# Side-chain replacements in a nanobody directed at a dioxygenase ferredoxin

The target is the ferredoxin component of the naphthalene 1,2-dioxygenase and salicylate 5-hydroxylase systems, a small bacterial electron carrier. The site is a largely acidic surface formed by strands and neighboring loops and helical turns.

Target sequence: MTQWLDAAAFDEIEDEDVMRFDHGGHTYAIYRVEDNVYASDGLCTHEHVQLSDGLVMGHVIECPKHNGRFDVRDGRPLCAPVCEKLKTYPAKVEGGRILIEV

Starting nanobody (VHH) sequence: EVQLVESGGGVVQPGRSLRLSCAASGFHVSRRSMHWVRQAPGKGLEWIGNIDTGGNTEYNPSLKSLVTISRDDSTNTLYLQMNSLRAEDTAIYYCARARGFKPYPDFDFSLISSWGKGTLVTVSS

The two are predicted to dock like this:
């Protein structure tokens, strides 16, 4: 069973930014690119570091430690050393709130 | 609306300690890296340190023994503890939210997305 979670206000996150969201013992990263939002697992697949401390450039999230890069839309790795896809979750803005389906 | 409001500044004697506060609204301080920055009269910006989303701190090496950054998530407040204050610590102190960071050796101030208005600390006998 999946459910939609109310993660944050849309105005809480700026364009080309990321924030941490914790729920149910799991960590997520929430991204904004223009007026669209995206969500992924919060930890980098190989380094156990928070992607929410990284840098968003367009639809790319760069890991803070080793500059690993993923596309926020589908989680695909964009650097040769990174081989494991980042799990993503549906996300939307509704009534000024960011919702994610987990 | 994102707001950062610093408080706790004032005139203190050399050698004393001071704790500055930064009350945040419009976002949760635990969800993004938070920073302290200062500007002495007639000088450029100087990065003091940060606390990241995982609670890890990093400090400007020149200030590391004198400062401690902490965060109280229940009150949504960032703190700067300063010890053994000196005349050269006279400055306006700002809290800041950044969309990314390069904490050492070259913090990139262009990554700061939100600034407080600052609080003045004057160290004078």

All complexes described here are models, and the binding outcomes are predicted from them, not measured. Residues are numbered sequentially along each chain, without an antibody numbering scheme.

In the starting binder, CDR1 rests Phe27 against target Glu12, while Arg31 and Arg32 form salt bridges with target Glu12 and Asp17, respectively. CDR2 places Asp52 and Thr53 against target Asp53. In CDR3, Arg97 pairs with target Glu14 and Arg99 with target Glu16. Each variant is made from the running best, initially this design, and compared with it.

## CDR2 and the contacts around target Glu12

With histidine in place of Thr53 in CDR2 and glycine in place of Leu111 in CDR3, computed binding goes down sharply. Binder Thr53 hydrogen-bonds to target Ser52 and Asp53, and its backbone bonds to target Arg20 and Asp53, whereas Leu111 only grazes target Leu55. The variant cannot be placed reliably on the target. An imidazole ring may be too large for the threonine's niche, although the flexibility that glycine adds could also contribute.

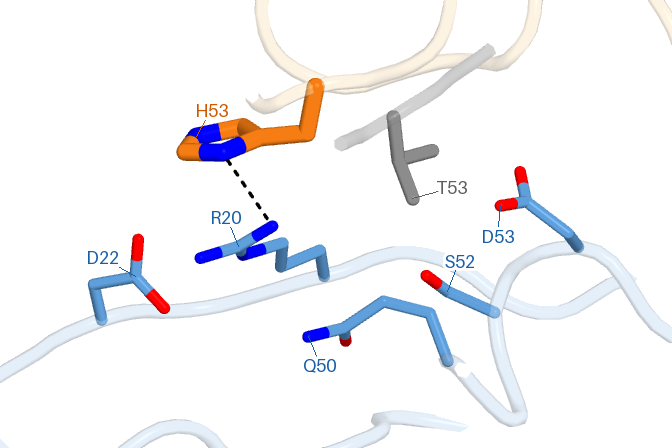
Histidine in place of binder Thr53, with the old side chain in gray, the new one in orange and target Arg20, Asp22, Gln50, Ser52 and Asp53 in blue. Each close-up shows one of several predicted models, with close polar atoms joined by dashes; the discussion ignores those that don't recur across predictions.

A variant with histidine in place of Phe27 in CDR1 and glutamine in place of Arg97 in CDR3 is a much poorer predicted binder. In the running best, Phe27 lies against target Glu12, and Arg97 bonds to that residue's backbone while pairing with target Glu14. The variant yields no dependable complex. Losing a positive charge beside these glutamates is a plausible cause, but the two replacements cannot be separated.

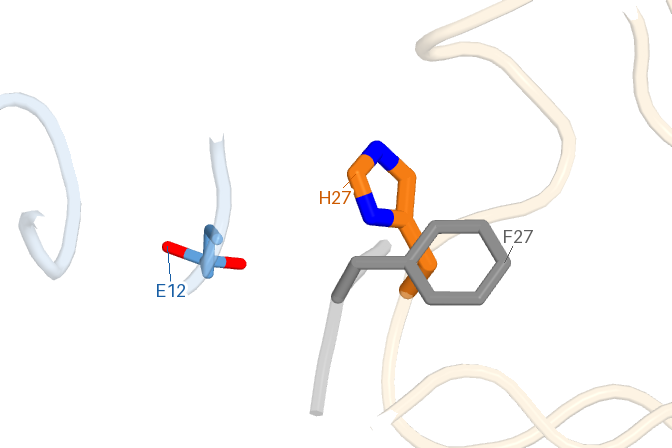
Histidine in place of binder Phe27, beside target Glu12.

Leucine in place of Arg31 in CDR1, together with glutamine in place of Thr53, is strongly disfavored by the calculation. Besides its salt bridge, binder Arg31 hydrogen-bonds to the backbone of target Ala7, lies along target Met19 and Arg20, and joins the latter backbone to backbone. How the variant would sit is unresolved. Leucine cannot make arginine's polar side-chain contacts, and glutamine reaches farther than threonine, so either could disturb the fit.

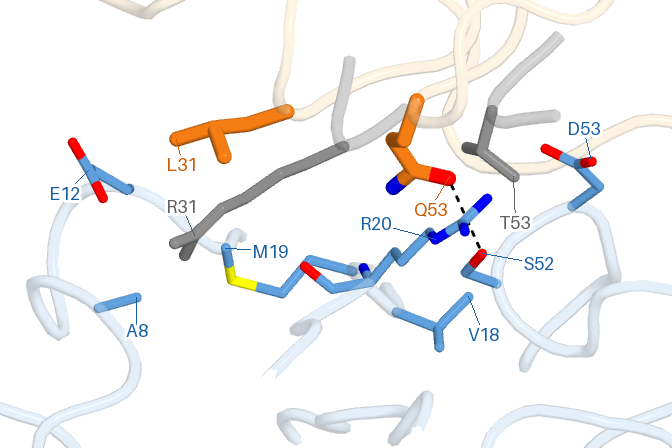
Leucine in place of binder Arg31 and glutamine in place of Thr53, with target Glu12, Met19, Arg20, Ser52 and Asp53.

With asparagine in place of Phe27 and lysine in place of Arg97, the modelled interface improves. Asn27 touches target Glu12 more lightly than the phenyl ring does. Lys97 gives up the arginine's bonds to target Glu12 and Glu14 and forms a salt bridge with target Asp17. A small polar residue and a redirected positive charge may suit this acidic surface, though neither can be credited alone. Both are carried forward in the new running best.

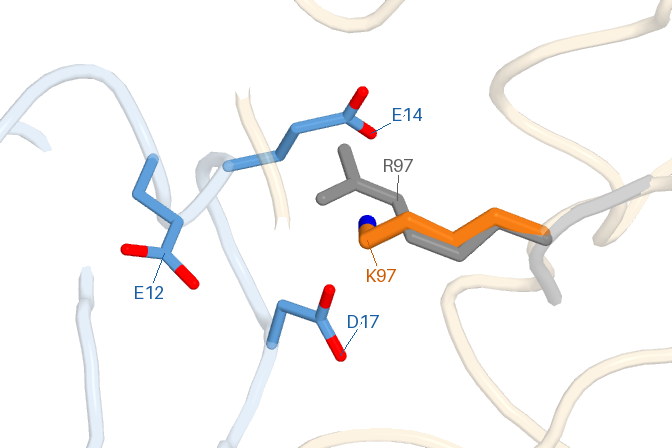
Lysine in place of binder Arg97, with target Glu12, Glu14 and Asp17.

Combining threonine in place of His28 in CDR1 with isoleucine in place of Thr53 leaves the design far behind in the prediction. In the running best, His28 hydrogen-bonds to target Glu12 through both backbone and side chain, and Thr53 nestles among target Arg20, Ser52 and Asp53. No trustworthy arrangement emerges for the variant. Isoleucine keeps threonine's branching but lacks its hydroxyl, and Thr28 may be too short to reach the glutamate, so hydrogen bonds could be lost at either site.

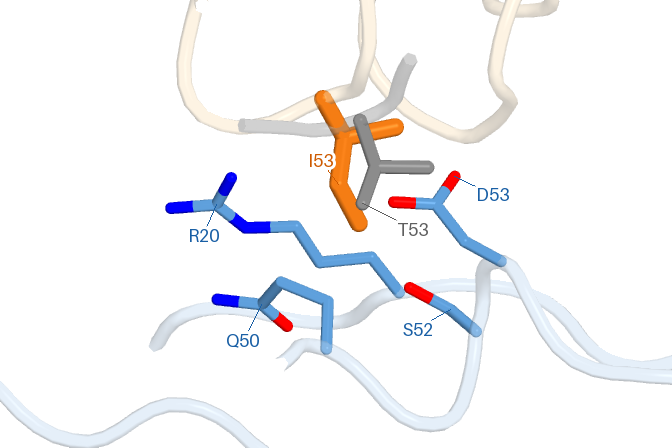
Isoleucine in place of binder Thr53, with target Arg20, Gln50, Ser52 and Asp53.

## CDR3 and the rim of the interface

Tyrosine in place of Arg99 in CDR3 lowers computed binding by a large margin. In the running best, the arginine only skims the target, including acidic Asp15, Glu16 and Asp17. Tyr99 hydrogen-bonds to target Glu14 and leans on Asp17. Elsewhere, binder Ser113 loses its bond to target Glu14, while binder Arg31 and Ser33 gain hydrogen bonds. The new contacts evidently do not compensate, which suggests that a positive charge near this acidic stretch matters even without a close salt bridge.

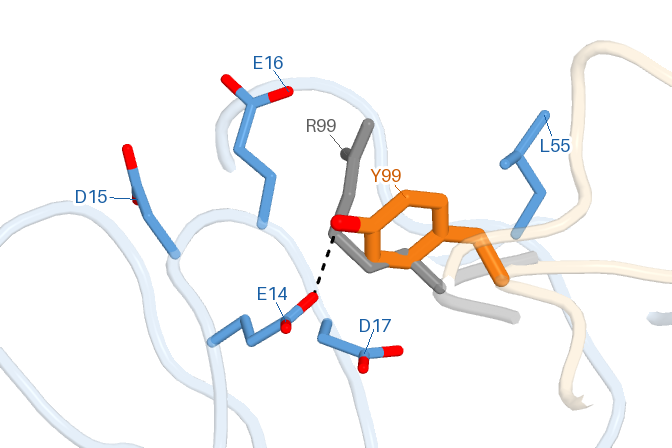
Tyrosine in place of binder Arg99, with target Glu14, Asp15, Glu16, Asp17 and Leu55.

The variant with lysine in place of Ser30 in CDR1 is a poorer predicted binder. Serine and lysine alike make only glancing contact with target Arg20, and binder Arg31 gains a hydrogen bond to that residue's backbone. These contacts do not explain the decline. One possibility is repulsion, since the added positive charge lies beside a basic residue on an otherwise mostly acidic surface.

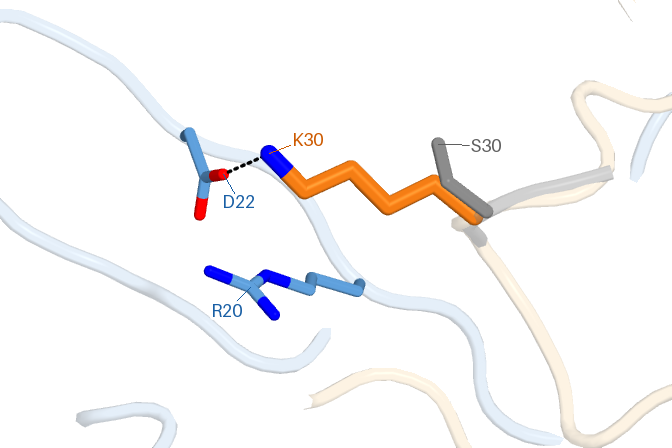
Lysine in place of binder Ser30, near target Arg20 and Asp22.

With tyrosine in place of Phe109 in CDR3, computed binding goes up. Neither ring keeps a steady contact with the target, so the interface offers no direct explanation. The added hydroxyl might affect the loop's conformation or better suit a position exposed to solvent. Tyr109 joins Asn27 and Lys97 in the running best.

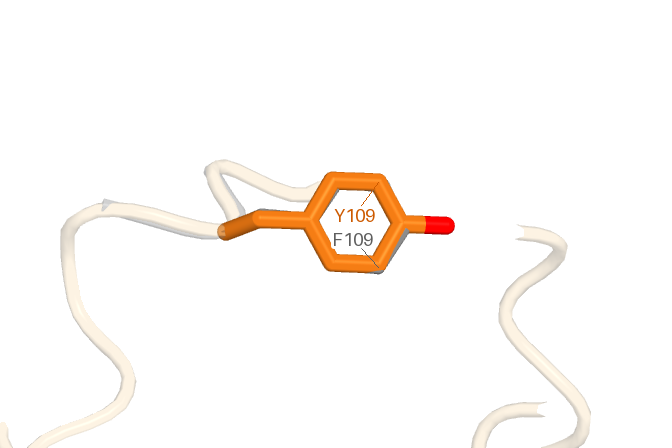
Tyrosine in place of binder Phe109, with no target residue near enough to be drawn.

## Binder residues facing the target's carboxylates

Leucine in place of Ser33 in CDR1, with arginine in place of Lys97, comes out behind in the prediction. Position 33 stays in marginal contact with target Asp53, and Arg97 keeps the salt bridge to target Asp17. The differences lie elsewhere in CDR1. His28 loses its hydrogen bonds to target Glu12, and Arg31 stops resting on target Arg20, although it gains a bond to that backbone and a salt bridge with target Glu12. Either replacement may be shifting the loop.

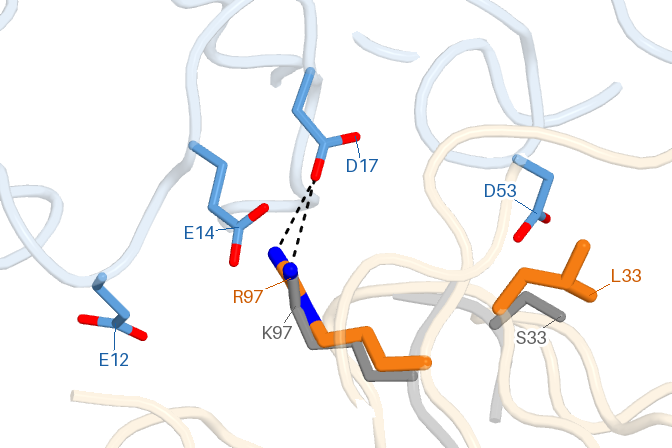
Leucine in place of binder Ser33 and arginine in place of Lys97, with target Glu12, Glu14, Asp17 and Asp53.

With lysine in place of Asp52 in CDR2 and histidine in place of Ser113 in CDR3, the modelled interface deteriorates markedly. Lys52 stays against target Asp53 and removes a close pairing of negative charges, while His113 turns a slight contact with target Glu14 into a snug, hydrogen-bonded one. However, binder His28 again loses its bonds to target Glu12, and Arg31 trades its close fit on target Arg20 for a salt bridge with Glu12. Locally attractive chemistry may thus be outweighed by changes in another loop.

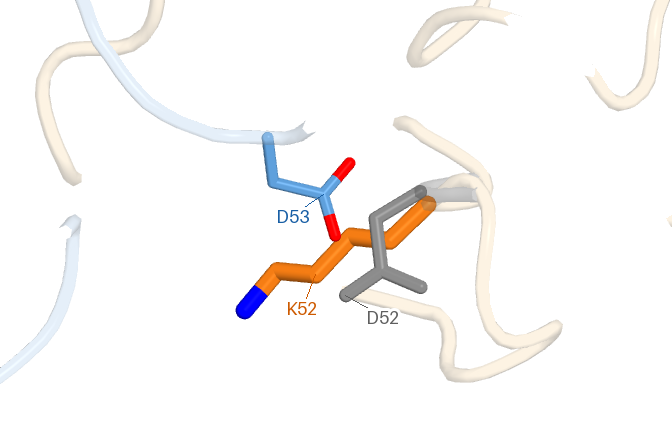
Lysine in place of binder Asp52, beside target Asp53.

Phenylalanine in place of Asn27, combined with aspartate in place of Asn56 in CDR2, is disfavored by the calculation. Asn27 sits against target Glu12 in the running best, whereas the restored ring only brushes it. Position 56 has no lasting target contact in either form. Binder Arg31 and Lys97 gain salt bridges with target Glu12 and Glu14, respectively, but Arg99 no longer lies against target Asp17. The result fits a preference for asparagine at position 27, a cost of added negative charge, or both.

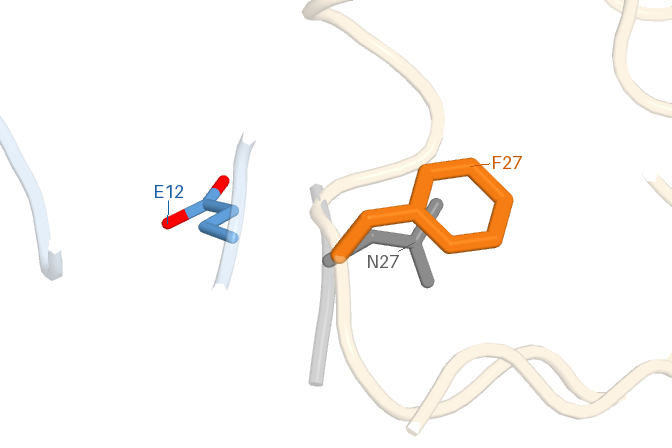
Phenylalanine in place of binder Asn27, beside target Glu12.

Aspartate in place of Asn27, on its own, sends computed binding steeply down. The asparagine lies against target Glu12, and the variant has no well-defined position on the target. Because the two side chains are nearly the same size, repulsion between the new carboxylate and the glutamate is the likeliest reason.

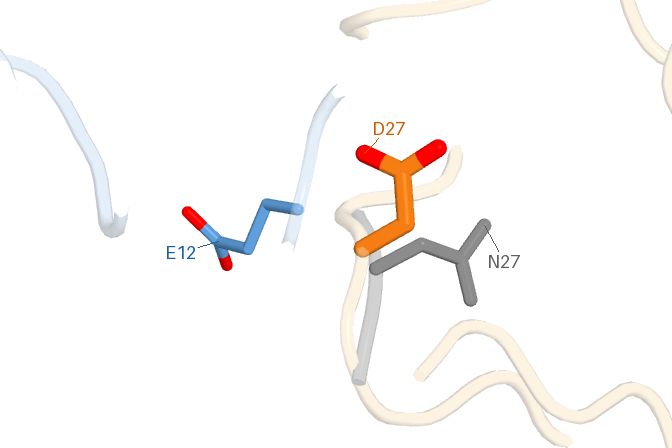
Aspartate in place of binder Asn27, beside target Glu12.

A variant with aspartate in place of Gly54 in CDR2 and tyrosine in place of Arg99 falls far behind in the prediction. Where the glycine hardly meets the target, Asp54 forms a salt bridge with target Arg20 and a hydrogen bond with Gln50. Tyr99 rests on target Glu14 and Asp17 but lacks the arginine's bond to the target Glu16 backbone. Binder Arg31 and Lys97 gain salt bridges, while His28 loses its backbone bond to target Glu12 and Thr53 its close fit against target Ser52. Since Tyr99 is strongly disfavored alone, it may account for the loss, leaving the effect of Asp54 unknown.

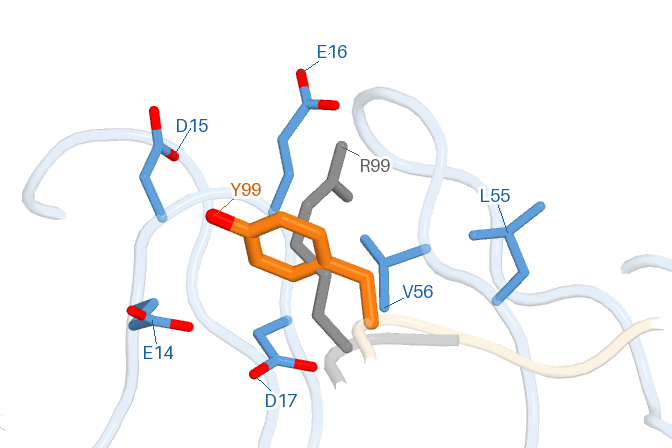
Tyrosine in place of binder Arg99, with target Glu14, Asp15, Glu16, Asp17, Leu55 and Val56.

## Contacts around target Asp17 and Ser52

Lysine in place of Arg32 in CDR1, with arginine in place of Thr53, gives a far poorer predicted binder. Binder Arg32 pairs with target Asp17, lies against target Val18 and hydrogen-bonds to the backbones of target Val18, Ser52 and Gly54. The variant's placement is too uncertain to describe. Lysine keeps the charge but probably cannot reproduce the guanidinium's spread of bonds, and Arg53 would bring bulk and like charge next to target Arg20.

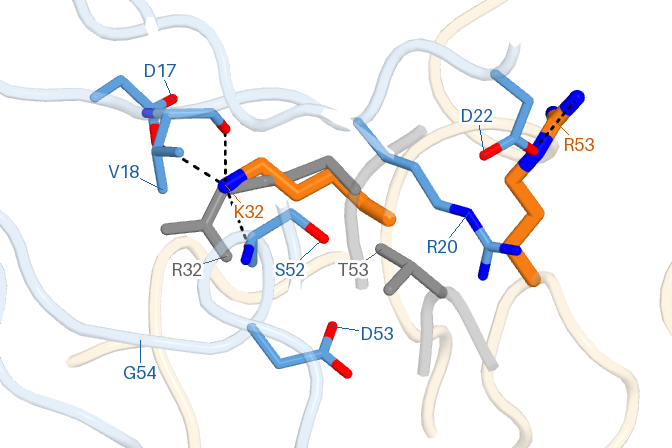
Lysine in place of binder Arg32 and arginine in place of Thr53, with target Asp17, Val18, Arg20, Ser52, Asp53 and Gly54.

With tyrosine in place of Arg99 and alanine in place of Ser113, computed binding drops greatly. Arg99 bonds to the backbone of target Glu16 and rests on Asp17, whereas Ser113 only just reaches target Glu14. The variant gives no reliable model of the complex. The outcome agrees with the other Tyr99 variants and points to the loss of arginine, although alanine may contribute.

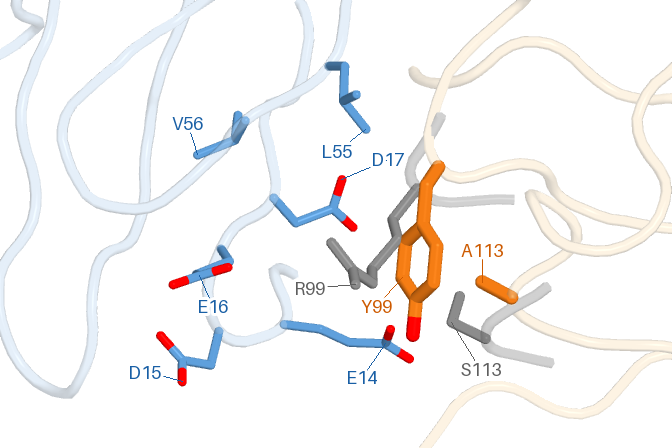
Tyrosine in place of binder Arg99 and alanine in place of Ser113, with target Glu14, Asp15, Glu16 and Asp17.

Isoleucine in place of Thr53, paired with lysine in place of Phe101 in CDR3, is heavily disfavored by the calculation. Thr53 is hydrogen-bonded among target Arg20, Ser52 and Asp53, while Phe101 has no persistent target contact. The variant finds no convincing orientation. Loss of the threonine hydroxyl is the simplest reading, but an indirect effect of Lys101 on CDR3 cannot be excluded.

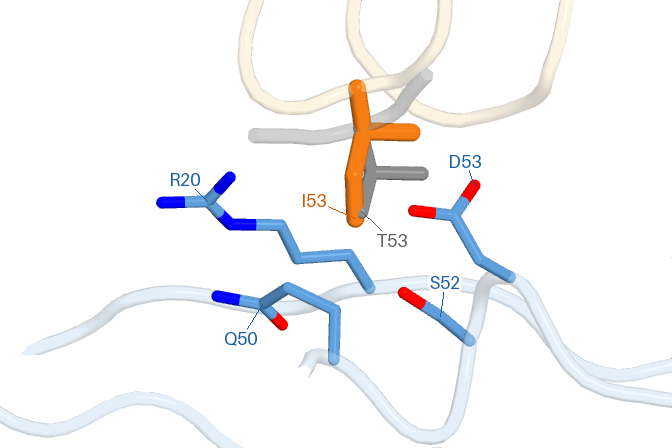
Isoleucine in place of binder Thr53, among target Arg20, Gln50, Ser52 and Asp53.

## The interface as a whole

The best design overall carries asparagine in place of Phe27, lysine in place of Arg97 and tyrosine in place of Phe109. It is a far better predicted binder than the starting design, and its interface is modelled with moderate confidence.

Final sequence: EVQLVESGGGVVQPGRSLRLSCAASGNHVSRRSMHWVRQAPGKGLEWIGNIDTGGNTEYNPSLKSLVTISRDDSTNTLYLQMNSLRAEDTAIYYCAKARGFKPYPDFDYSLISSWGKGTLVTVSS

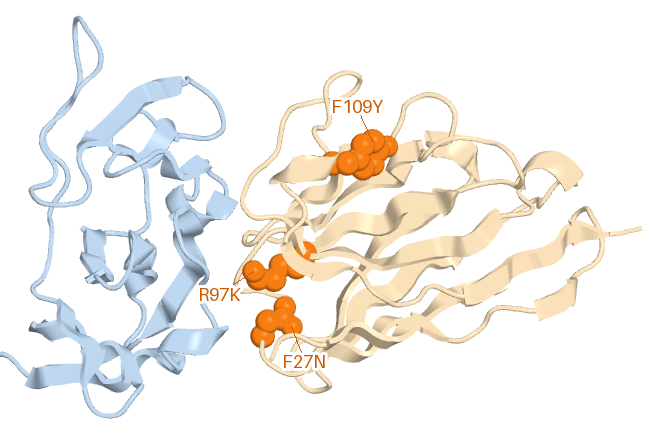
The whole final complex, with the target in pale blue, the binder in pale orange and the side chains that differ from the start as orange spheres.

The predictions favor a binder that meets target Glu16 and Asp17 with positive side chains, namely Arg32, Lys97 and Arg99, and lays Arg31 along the target strand at Met19 and Arg20. Beside target Glu12, they favor polar side chains without negative charge, as in Asn27 and His28. Among target Arg20, Ser52 and Asp53, the small, hydroxyl-bearing Thr53 appears preferred: every variant that replaces it falls far behind, although each also carries another replacement. Tyrosine is favored over phenylalanine at binder position 109 for reasons the contacts do not reveal.

The clearest choices to avoid are aspartate at binder position 27, tyrosine at 99 and, less severely, lysine at 30. Paired replacements also argue against larger side chains at position 53 and against changes that loosen the hold of His28 on target Glu12. Overall, the predictions favor keeping this network of charges and hydrogen bonds intact over adding new contacts at its expense.